Engineer: The target is a bacterial HicB-like antitoxin domain-containing protein: MELTAVLTPAEEGGYVALNPETGTTTQGETVEEAIANLQEATALYLSEFPIPAPGHPLVTTFSVPAHASSPAFRELR

The starting antibody Fv, numbered sequentially along each chain, is: VH: QITLKESGPTLVKPTQTLTLTCTVSGFSVAYVSINWIRQPPGKALEWLGVILLDDDKHYNAAFMSRLTITKDNSKNQVVLTMNNMDPVDTATYYCARYDIQRSYRVFFYWGQGTLVTVSS VL: DIQMTQSPSSLSASVGDRVTITCKASQDIRKKLAWYQQKPGKAPKLLIYDASTLDTGVPDRFSGSGYGTDFTFTISSLQPEDIATYFCQQSRSSLQTFGQGTKLEIK

Analyst: All structures and binding effects here are computed predictions, not experimental findings.

Engineer: Is predicted binding preserved, improved, or reduced following heavy-chain Q101N?

Analyst: Greatly reduced. This CDR-H3 glutamine lies against target T24 and A41 and hydrogen-bonds to the backbone of target T25. Asparagine yields no reliable pose. It keeps the amide but is one methylene shorter, so it probably cannot reach that strand.

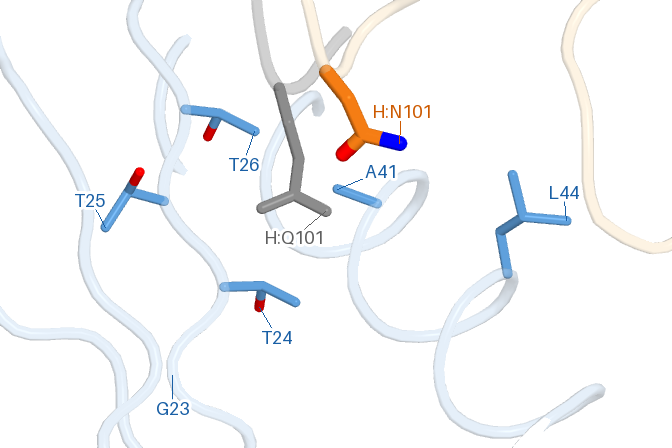
Heavy-chain Q101N near target T24, T25 and A41, with the old side chain gray, the new one orange and target residues blue. Dashes in these pictures mark polar contacts in a single prediction; the text counts only contacts that most of the models share.

Engineer: Is heavy-chain I100P a predicted upgrade over the current lead?

Analyst: No, it's a downgrade. The isoleucine sits between strand and helix, touching target T26, N37 and A41. With proline the placement is uncertain; its ring may fill that space poorly or bend CDR-H3.

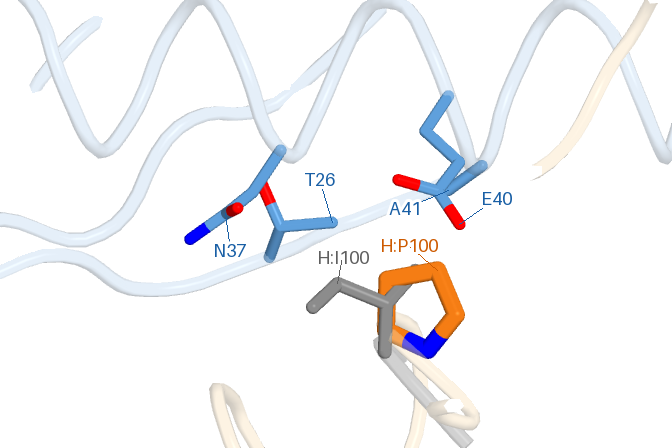
Heavy-chain I100P with target T26, N37, E40 and A41.

Engineer: Does light-chain R30H make a better or a worse predicted binder?

Analyst: A far worse one. This CDR-L1 arginine forms a salt bridge with target E29, touches target G13 and hydrogen-bonds to the backbone of target E12. Histidine gives no dependable structure. Being shorter and mostly neutral, it is unlikely to do all those jobs.

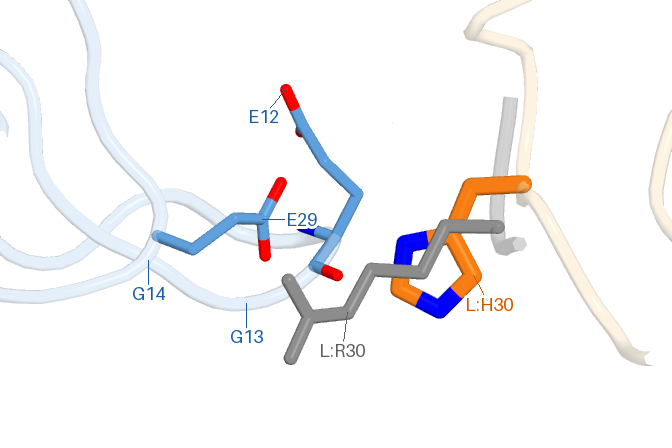
Light-chain R30H with target E12, G13 and E29.

Engineer: How does light-chain K32Q affect the modelled bound state?

Analyst: It is strongly destabilised. The CDR-L1 lysine only grazes target Q27 and E29, and the variant cannot be placed reliably, so contacts explain little. Losing a positive charge near an acidic patch may matter.

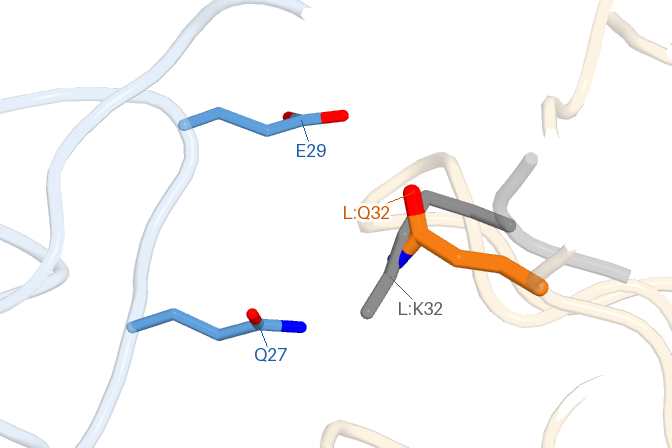
Light-chain K32Q with target Q27 and E29.

Engineer: Is computed binding preserved, improved, or reduced following heavy-chain Y31P?

Analyst: Improved, and this becomes the current lead. In CDR-H1, tyrosine rests on target helix residues A43, L44 and S47; proline keeps A43 and L44. Heavy-chain L53 also shifts from target E40 to Q39. Proline restricts the backbone, which may hold the loop in a shape that suits the helix.

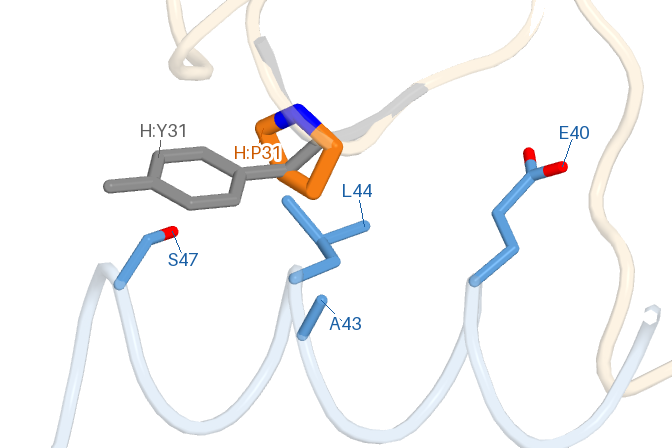
Heavy-chain Y31P with target A43, L44 and S47.

Engineer: Is heavy-chain P31I an upgrade for predicted binding?

Analyst: No, it's a large downgrade. Proline's fit against target A43 and L44 gives way to an uncertain arrangement. Isoleucine is hydrophobic too, so that property alone seems insufficient; its branching close to the backbone may not suit this loop.

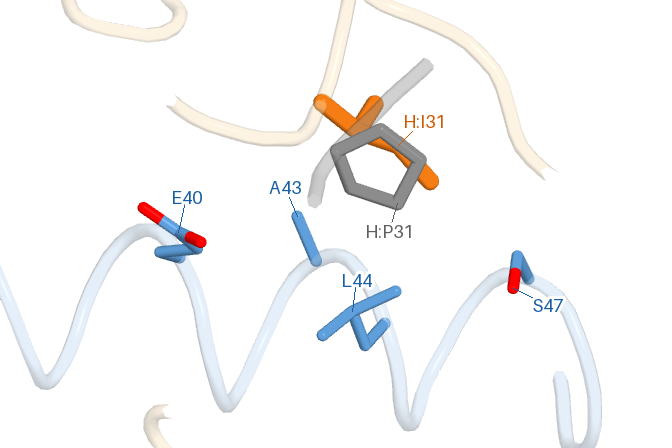
Heavy-chain P31I with target A43, L44 and S47.

Engineer: Should we expect a better or a worse binder from heavy-chain S33G?

Analyst: A worse one, by prediction. This CDR-H1 serine hydrogen-bonds to target E40 through both backbone and hydroxyl. Glycine keeps only the backbone bond. Heavy-chain I100 gains contact with that glutamate, but apparently does not make up for the hydroxyl.

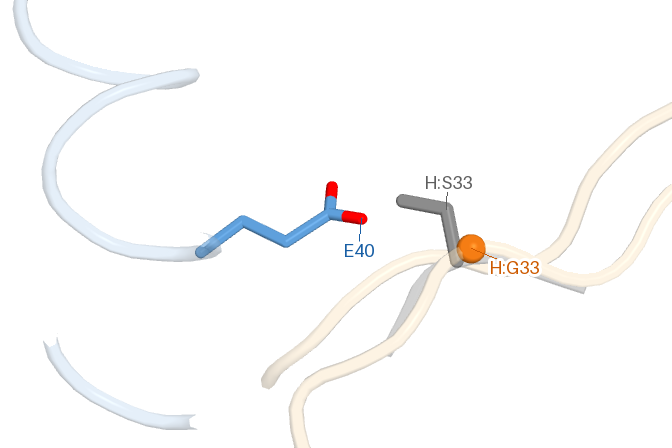
Heavy-chain S33G with target E40.

Engineer: How would you characterise the impact of heavy-chain P31F on the bound state?

Analyst: It is predicted to be destabilised. Phenylalanine keeps target A43 and L44 and reaches S47, as tyrosine does, while heavy-chain L53 regains target E40. More contact still loses to proline, which suggests that loop shape matters more here.

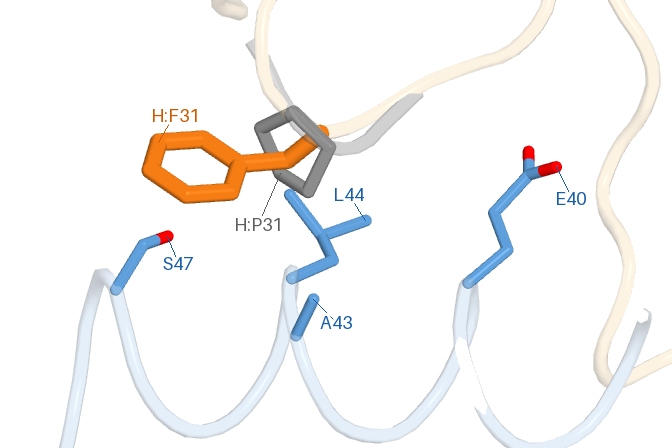
Heavy-chain P31F with target E40, A43, L44 and S47.

Engineer: Does light-chain R92A preserve, improve, or reduce predicted binding?

Analyst: It reduces it sharply. The CDR-L3 arginine lies against target E29 and forms a salt bridge with it. Alanine has neither the reach nor the charge, and no trustworthy pose emerges. Light-chain R30 pairs with the same glutamate but seemingly cannot compensate.

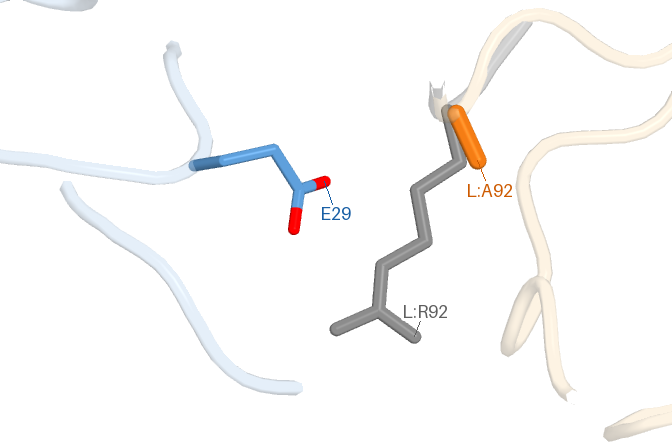
Light-chain R92A, laid onto the earlier design's pose, with target E29.

Engineer: Is heavy-chain V32Y a computed upgrade over the current lead?

Analyst: No, it's a steep downgrade. This CDR-H1 valine makes hydrophobic contact with target L44. The tyrosine variant has no settled placement, and its much larger ring plausibly crowds the helix or its own loop.

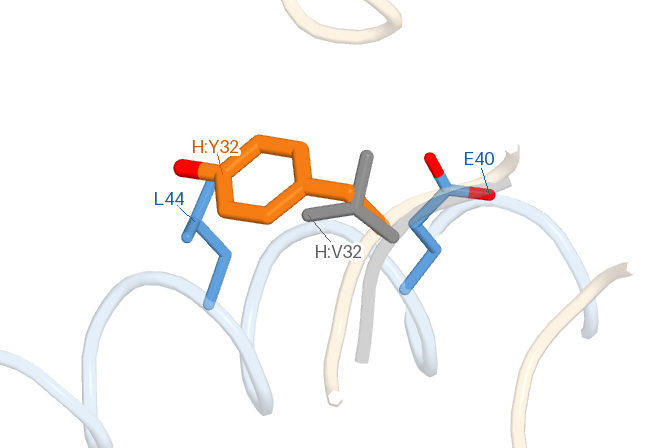
Heavy-chain V32Y, laid onto the earlier design's pose, with target E40 and L44.

Engineer: Does heavy-chain L52Y turn this into a better or a worse binder?

Analyst: A better predicted binder, so it joins heavy-chain Y31P in the current lead. Neither residue at this CDR-H2 position steadily touches the target, so contacts don't explain the gain. Tyrosine might support the neighbouring loops.

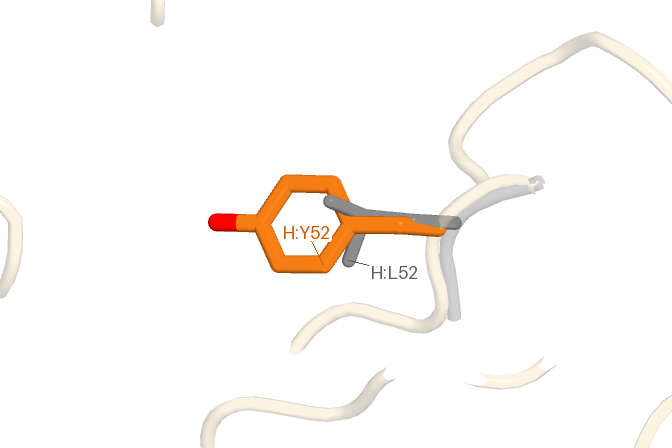
Heavy-chain L52Y, with no target residue close enough to draw.

Engineer: What does heavy-chain R102Y do to the modelled bound state?

Analyst: It destabilises it severely. The arginine only brushes target Q27, and the variant's position is unresolved, leaving the cause unclear. This step may disturb CDR-H3 or remove a charge that complements the acidic surface.

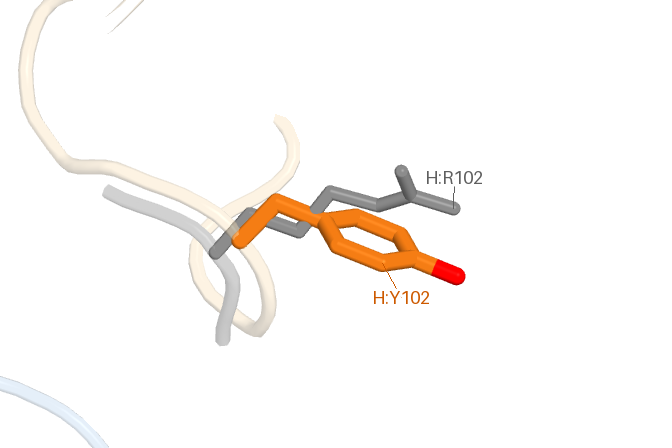
Heavy-chain R102Y, with no target residue close enough to draw.

Engineer: Is expected binding preserved, improved, or reduced following heavy-chain L53I?

Analyst: Reduced. Leucine in CDR-H2 touches target Q39, while isoleucine touches both Q39 and E40. Moving the branch point may put a nonpolar group awkwardly beside the glutamate that heavy-chain S33 engages, though the contacts don't establish that.

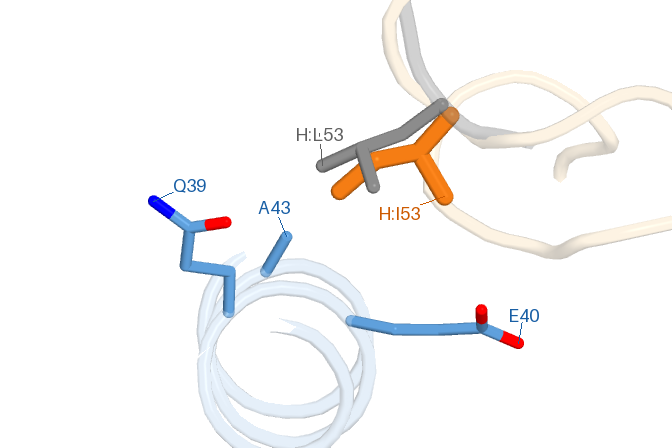
Heavy-chain L53I with target Q39, E40 and A43.

Engineer: Is heavy-chain Q101D an upgrade for modelled binding?

Analyst: No, it's a major downgrade. No convincing pose replaces glutamine's fit at target T24, T25 and A41. Aspartate is short, like asparagine, so reach is a likely shared problem. It also lacks the amide donor and brings negative charge toward an acidic target surface.

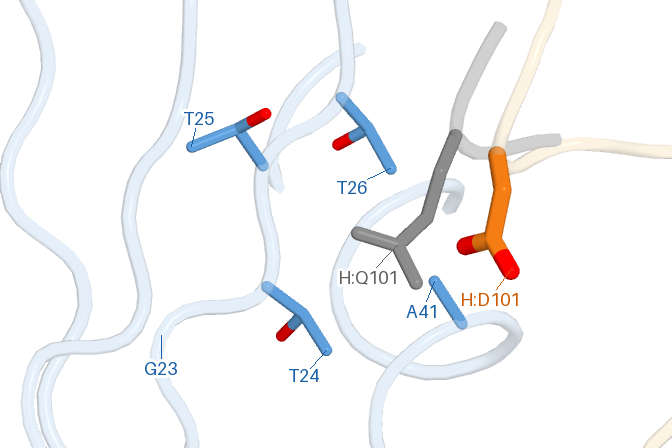
Heavy-chain Q101D with target T24, T25 and A41.

Engineer: Would light-chain R30L give a better or a worse binder?

Analyst: A much worse one in the predictions. Leucine only skims target E12 and E29, losing arginine's hydrogen bond and salt bridge. Heavy-chain Y104 also loses its contact and hydrogen bond with target E29 and meets target E33 and N37 instead, while heavy-chain L53 leaves target Q39. Together with the histidine step, this suggests that arginine helps position the wider interface.

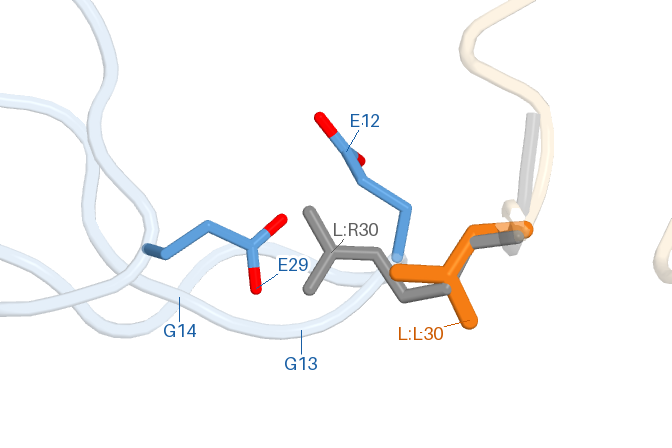
Light-chain R30L with target E12, G13 and E29.

Engineer: How would you characterise the impact of light-chain L95P on the computed bound state?

Analyst: It is stabilised, and the replacement is kept. Neither leucine nor proline makes lasting target contact, so any explanation is indirect. Proline may stiffen CDR-L3, which presents light-chain R92 to target E29.

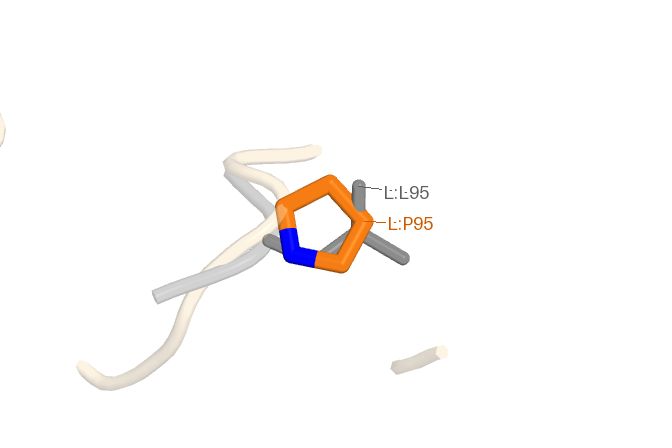
Light-chain L95P, with no target residue close enough to draw.

Engineer: Which design ranks best overall?

Analyst: The one with heavy-chain Y31P+L52Y and light-chain L95P. It is predicted to bind far better than the start, and its interface is modelled with confidence. Its sequence is: VH: QITLKESGPTLVKPTQTLTLTCTVSGFSVAPVSINWIRQPPGKALEWLGVIYLDDDKHYNAAFMSRLTITKDNSKNQVVLTMNNMDPVDTATYYCARYDIQRSYRVFFYWGQGTLVTVSS VL: DIQMTQSPSSLSASVGDRVTITCKASQDIRKKLAWYQQKPGKAPKLLIYDASTLDTGVPDRFSGSGYGTDFTFTISSLQPEDIATYFCQQSRSSPQTFGQGTKLEIK

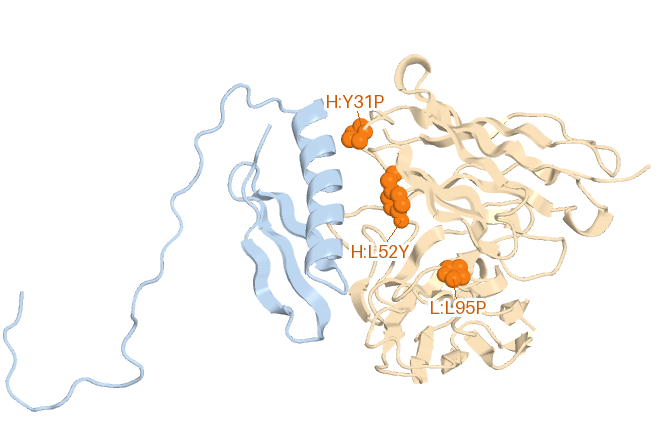
The whole final complex, with the target pale blue, the binder pale orange and side chains that differ from the start as orange spheres.

Engineer: What does this target want from a binder?

Analyst: The predictions favour long, positive side chains facing its glutamates: light-chain R30 and R92 at target E29, and heavy-chain R105 at target E33, although R105 is never varied here. In CDR-H3, they favour hydrophobic I100 between strand and helix, and Q101, whose amide reaches the backbone of target T25.

Along the target helix, they favour heavy-chain P31 and compact V32 at target L44, the heavy-chain S33 hydroxyl at target E40, and heavy-chain L53 at target Q39. Away from direct contact, they prefer heavy-chain Y52 and light-chain P95.

They disfavour shortening heavy-chain Q101, putting aromatic bulk at heavy-chain 31 or 32, and removing positive residues, even those with little contact, such as light-chain K32 and heavy-chain R102. Added contact alone is a poor guide to predicted binding.